# Fitting a nanobody to a HigA antidote protein

How can a binder cover greasy side chains while satisfying the polar groups among them? That is the problem at this site on the HigA family addiction module antidote protein from Advenella, where helices and loops mix leucines and aromatic rings with asparagines, serine and acidic residues.

Target sequence: MMKNHPHPGELLKANIIETSGVYVTEAAARLGVSRTTLSRLLNGRIGVSPDMALRLEKAGLSNARFWMDLQTNYELSKVDLKNLNHVRSLISK

Starting nanobody: EVQLVESGGGLVQPGGSLRLSCAASGFSVNSEAFIGWVRRAPGKGEELVARMMPQHGWTSYADSVKGRFTISADISKNTAYLQMNSLRVEDTAVYYCAREGFYSRSGGLGPDYWGQGTLVTVSS

All structures and binding effects described here are computed, not measured. Numbering is sequential along each chain and follows no antibody scheme. Each mutant carries a substitution in the nanobody and is compared with the reference, the best design so far.

## The CDR3 loop

What does P111W do in CDR3?

Prediction: The substitution is computed to be unfavorable. Binder P111 rests against target M2, whereas the mutant cannot be placed reliably. Tryptophan may be too bulky here, or the loop may need proline's rigidity.

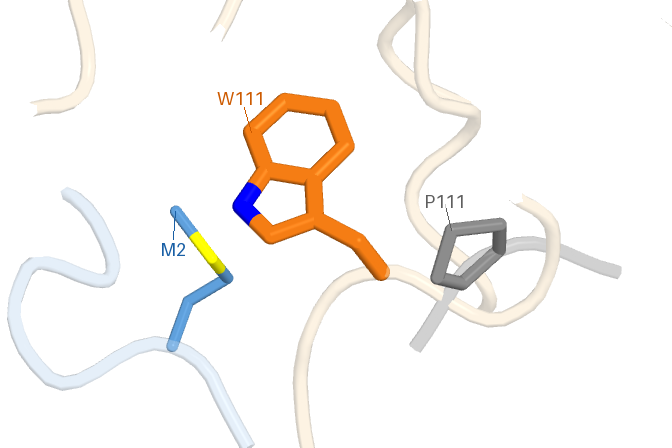
P111W beside target M2, with the old side chain gray, the new one orange and target residues blue. Only one of the repeated predictions is pictured each time, with dashes for its possible hydrogen bonds; the text goes by what most predictions agree on, which may be fewer bonds.

How does G107M fare in the same loop?

Prediction: The modelled interaction gets weaker. Binder G107 has no consistent target partner and the mutant has no dependable pose, so contacts do not explain the loss. The loop may need a backbone shape that glycine adopts easily.

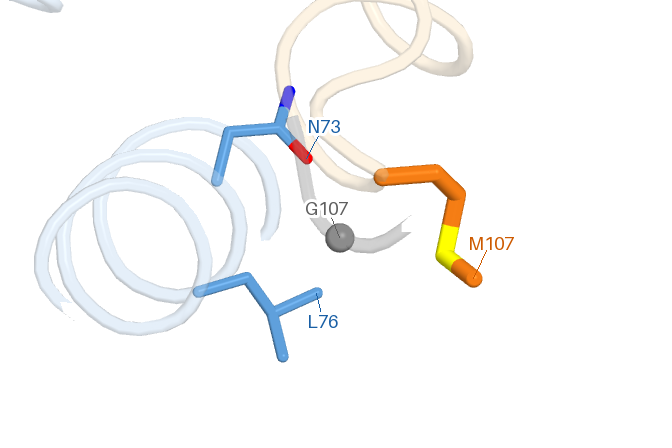
G107M overlaid on the reference pose, with target N73 and L76.

What happens when F102L trades a ring for a branched chain?

Prediction: The change is computed to be favorable, and this mutant becomes the reference. Binder F102 lies against target F66 and L70, and its backbone hydrogen-bonds to target N73. Leucine keeps both nonpolar contacts without that bond, so it may simply fit this helical surface better.

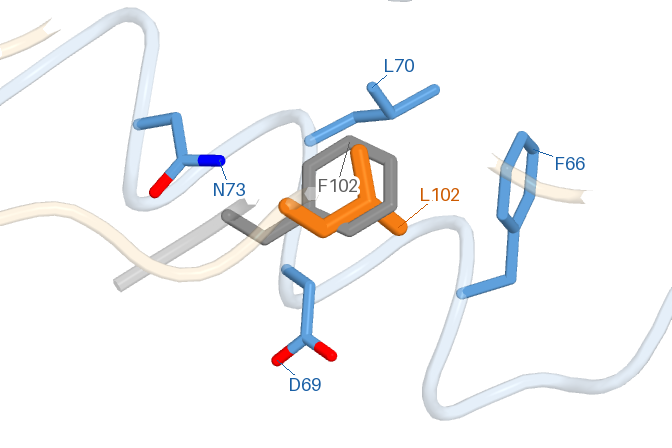
F102L with target F66, D69, L70 and N73.

## Polar side chains of CDR2

What follows when H56A trims a histidine to a methyl group?

Prediction: The modelled interaction gets much weaker. Binder H56 touches target L11, F66 and W67, hydrogen-bonds to target N15 and S62, and pairs backbone to backbone with that same N15. The mutant has no reliable placement, plausibly because alanine replaces neither the ring's surface nor its polar atoms.

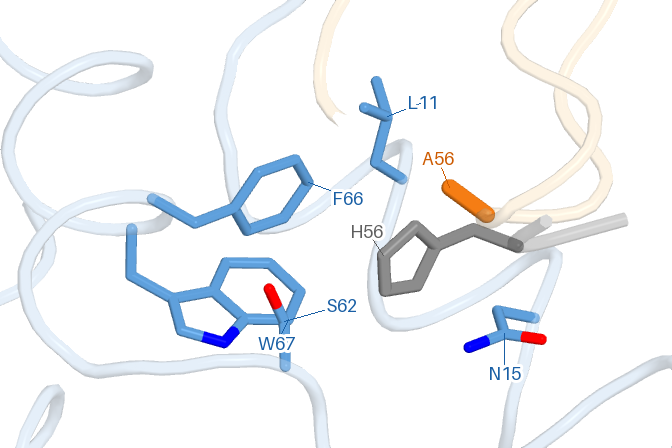
H56A with target L11, N15, S62, F66 and W67.

How does R51Y affect the design?

Prediction: It is computed to be strongly unfavorable. Binder R51 hydrogen-bonds to the backbone of target N4, and no convincing complex emerges with tyrosine. A rigid phenol probably cannot reproduce the reach and bonding geometry of arginine.

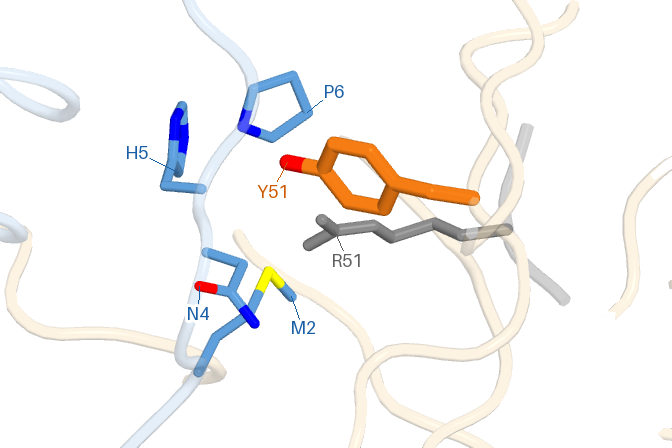
R51Y with target M2, N4, H5 and P6.

## Across CDR3 and CDR1

Does removing a CDR3 side chain with S104G matter?

Prediction: The substitution is predicted to be tolerated, with about the same result, so the reference keeps serine. Neither residue holds a consistent target contact, which suggests there is little to lose.

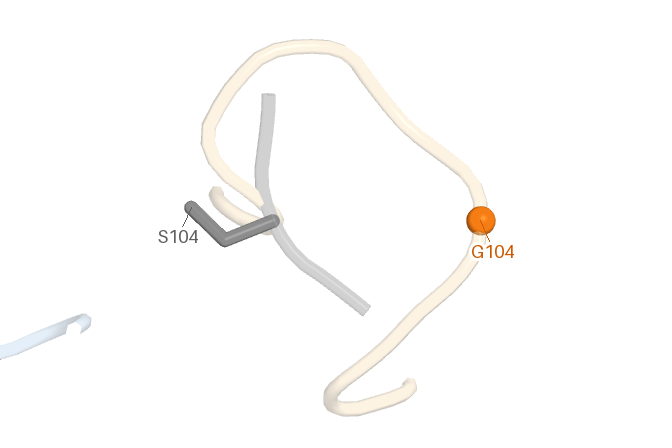
S104G with the reference overlaid on the mutant's pose and no target residue near enough to draw.

What comes of F34S in CDR1?

Prediction: It is predicted to be severely damaging. Binder F34 covers target P6, L11 and L70, a nonpolar patch where a loop meets helices. The mutant's position is uncertain, probably because small, polar serine leaves that patch uncovered.

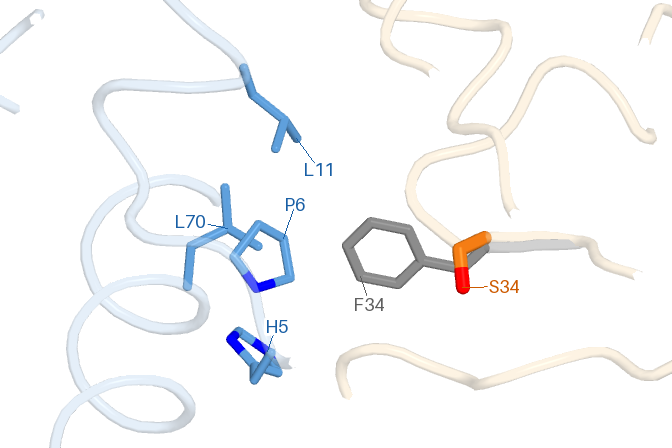
F34S overlaid on the reference pose, with target H5, P6, L11 and L70.

## CDR2 against the helices

What does M53L, an exchange of nonpolar residues, do?

Prediction: The modelled interaction becomes far weaker. Binder M53 nestles against target L11 and F66, while the leucine mutant finds no trustworthy pose. Methionine's flexible, unbranched chain may enter a space that a branched one cannot.

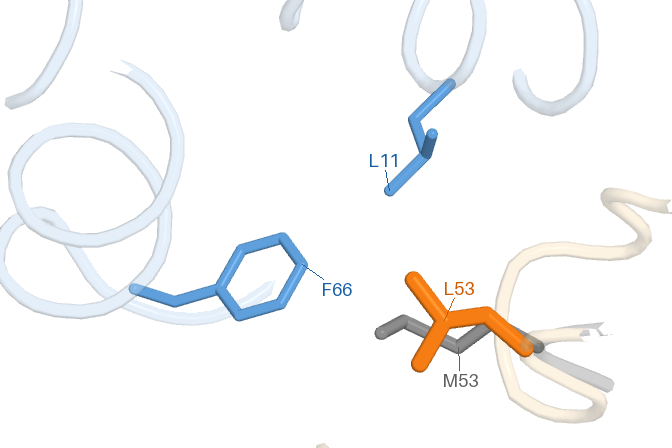
M53L with target L11 and F66.

How does the nearby Q55L compare?

Prediction: This substitution is predicted to be advantageous and joins F102L in the reference. Glutamine and leucine both only graze target N15 and S62, so the contacts leave the gain unexplained.

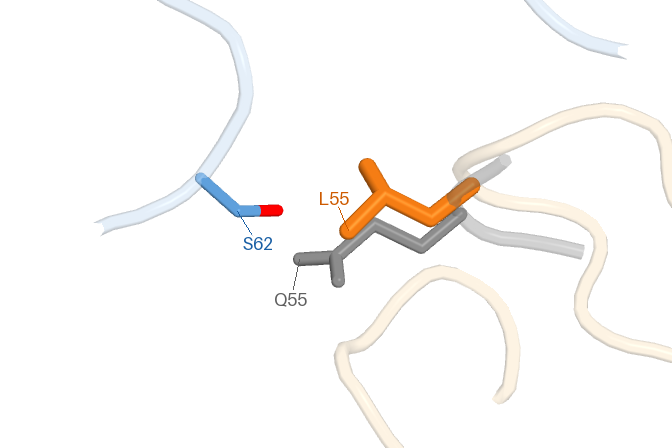
Q55L beside target S62.

What if H56S puts a hydroxyl in place of the histidine ring?

Prediction: The result is computed to be highly unfavorable. In this reference, binder H56 bonds to target N15 and S62 and leans on target F66 and W67. Serine can form hydrogen bonds too, but is probably too short to span these partners, and the mutant cannot be positioned with confidence.

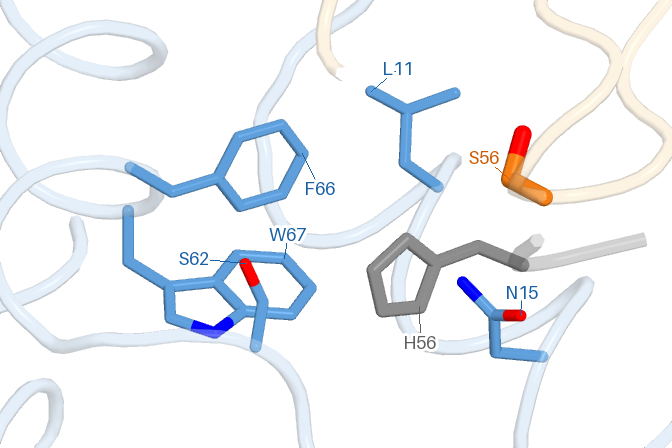
H56S with target L11, N15, S62, F66 and W67.

And if H56D puts a carboxylate there?

Prediction: Aspartate is also predicted to be very damaging. No dependable arrangement replaces the histidine's contacts. Burying a charge beside aromatic rings may be costly, although the missing ring is the explanation that also fits alanine and serine.

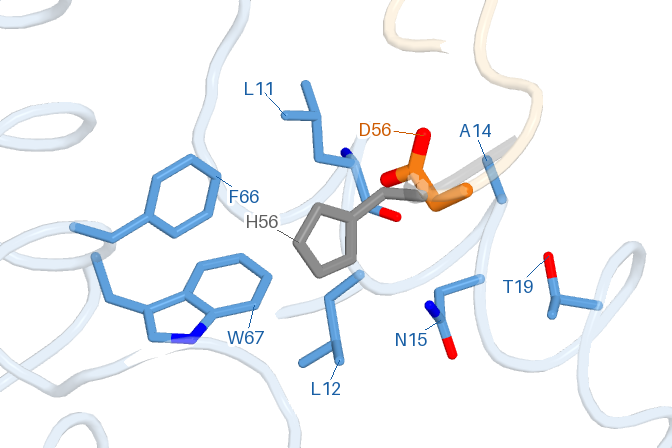
H56D overlaid on the reference pose, with target residues including L11, N15, F66 and W67.

## The CDR3 edge and the CDR2 contacts

What does S104Y do at the edge of the site?

Prediction: The modelled interaction gets stronger, and S104Y is carried forward. Binder S104 now just brushes target N73, whereas tyrosine reaches target L76. The backbone of binder L102 also gains a hydrogen bond to target N73, so the benefit may combine new packing with a better seated loop.

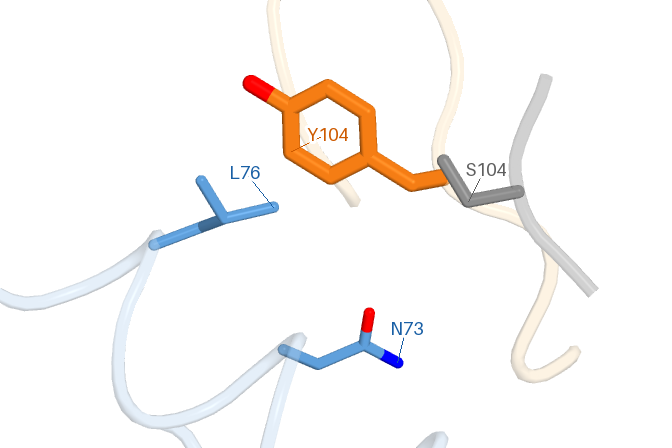
S104Y with target N73 and L76.

How does H56A fare with Q55L and S104Y present?

Prediction: It is computed to be unfavorable, though less severely than before. Alanine retains the contact with target L11 and the backbone bond to N15. It loses the packing against target L61, F66 and W67 and the other bonds to N15 and S62, which supports the idea that the ring itself matters.

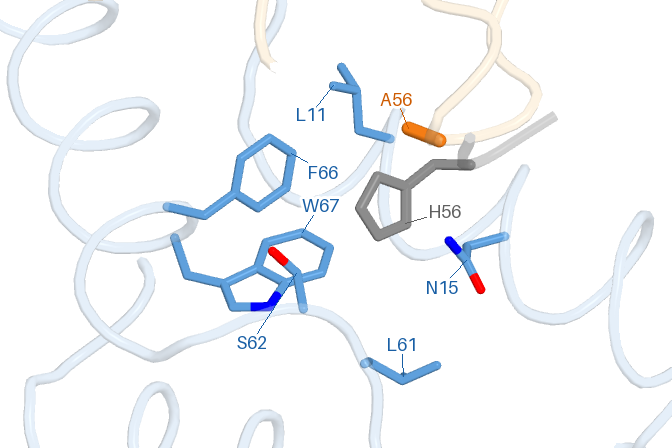
H56A with target L11, N15, L61, S62, F66 and W67.

What is the effect of shortening a CDR3 acid with E100D?

Prediction: The modelled interaction is essentially unchanged, and the reference keeps glutamate. Binder E100 skims target M1 and H5, and aspartate skims only H5. Elsewhere, binder L109 picks up target L76 and S77 while binder L102 loses target D69, shifts that may offset each other.

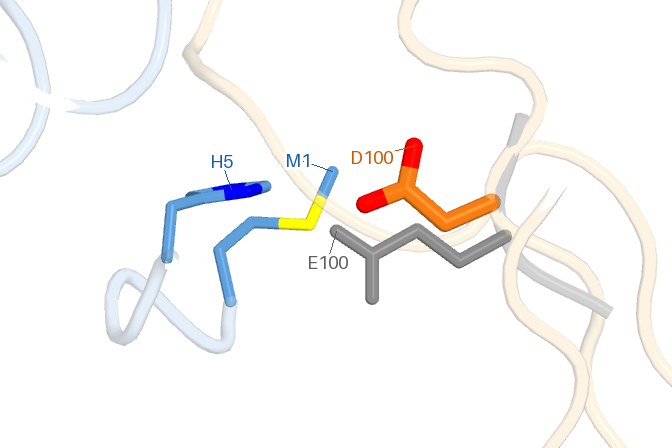
E100D with target M1 and H5.

What does W58L do in CDR2?

Prediction: It is predicted to be highly damaging. Binder W58 spreads over target P6, E10, L11 and A14 and hydrogen-bonds to E10. Leucine is smaller and has no side-chain donor, which may be why the mutant lacks a reliable pose.

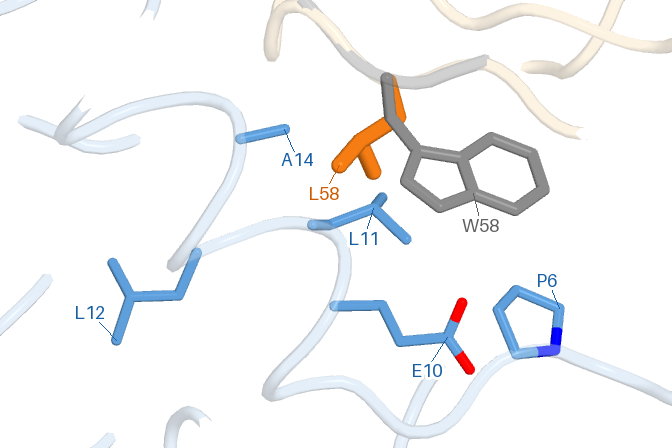
W58L overlaid on the reference pose, with target P6, E10, L11, L12 and A14.

Does enlarging the CDR3 ring with Y104W change anything?

Prediction: Tryptophan is predicted to be tolerated without a clear gain, so tyrosine stays. Binder Y104 meets target L76, and tryptophan adds target N73 and S77. Touching more residues does not necessarily improve a design.

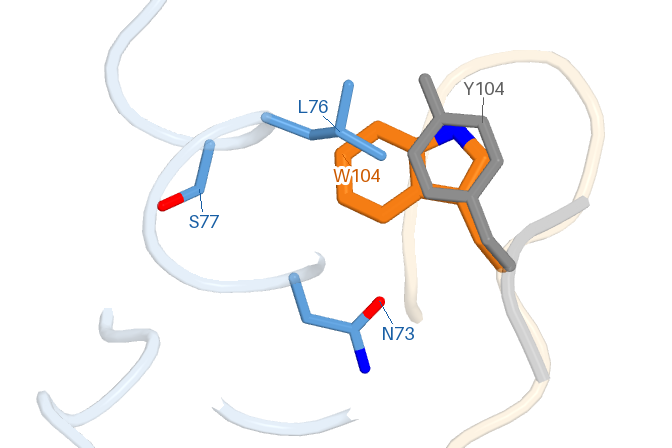
Y104W with target N73, L76 and S77.

## The acidic residue of CDR1

What happens when E32V replaces a charge with a nonpolar branch?

Prediction: The modelled interaction weakens greatly. Binder E32 hydrogen-bonds to target S62 and lies along target F66, while the mutant has no well-defined placement. Valine's side chain cannot make that bond and may be too short to preserve the packing.

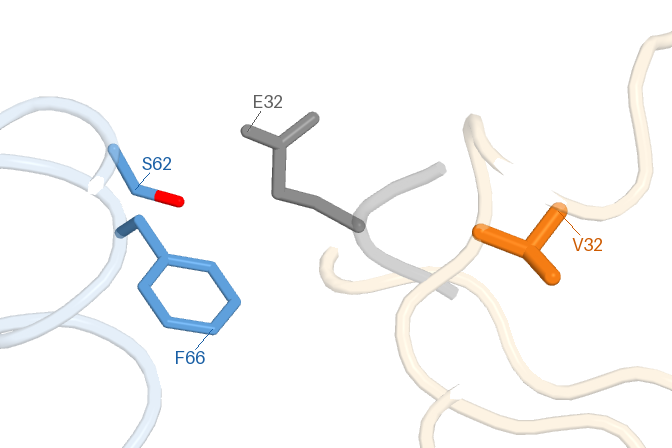
E32V overlaid on the reference pose, with target S62 and F66.

## The whole interface

The best design is Q55L/F102L/S104Y. Its modelled interaction is far stronger than that of the start, and its interface is predicted with moderate confidence.

Final nanobody: EVQLVESGGGLVQPGGSLRLSCAASGFSVNSEAFIGWVRRAPGKGEELVARMMPLHGWTSYADSVKGRFTISADISKNTAYLQMNSLRVEDTAVYYCAREGLYYRSGGLGPDYWGQGTLVTVSS

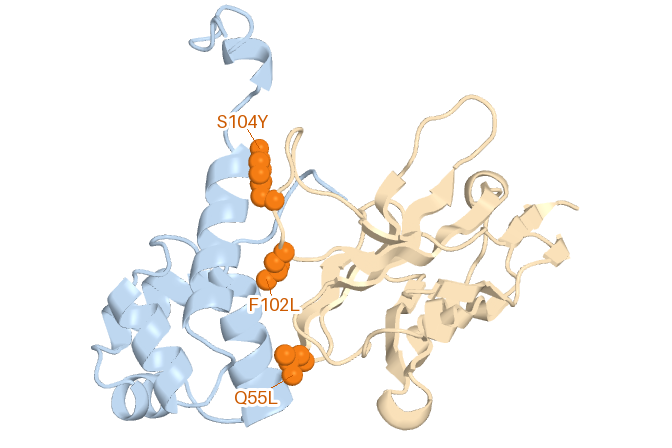
The final complex, with the target pale blue, the binder pale orange and the side chains of Q55L/F102L/S104Y as orange spheres.

For this target, the predictions favor closely fitted cover of the nonpolar surface around its P6, L11, F66 and L70. On the binder, that means aromatic F34 and W58, flexible M53, and leucine over phenylalanine at 102. They also favor polar groups with enough reach: binder E32 for target S62, binder R51 for the backbone of target N4, and binder H56, which combines packing with bonds to target N15 and S62.

At the binder's edges, the predictions prefer leucine to glutamine at 55, favor a large aromatic at 104, and accept either acid at 100. They argue against shrinking binder F34, H56 or W58, removing the bonding groups of E32 or R51, and adding bulk at G107 or P111. Even a conservative exchange such as M53L is predicted to be costly, so shape deserves as much attention as hydrophobicity.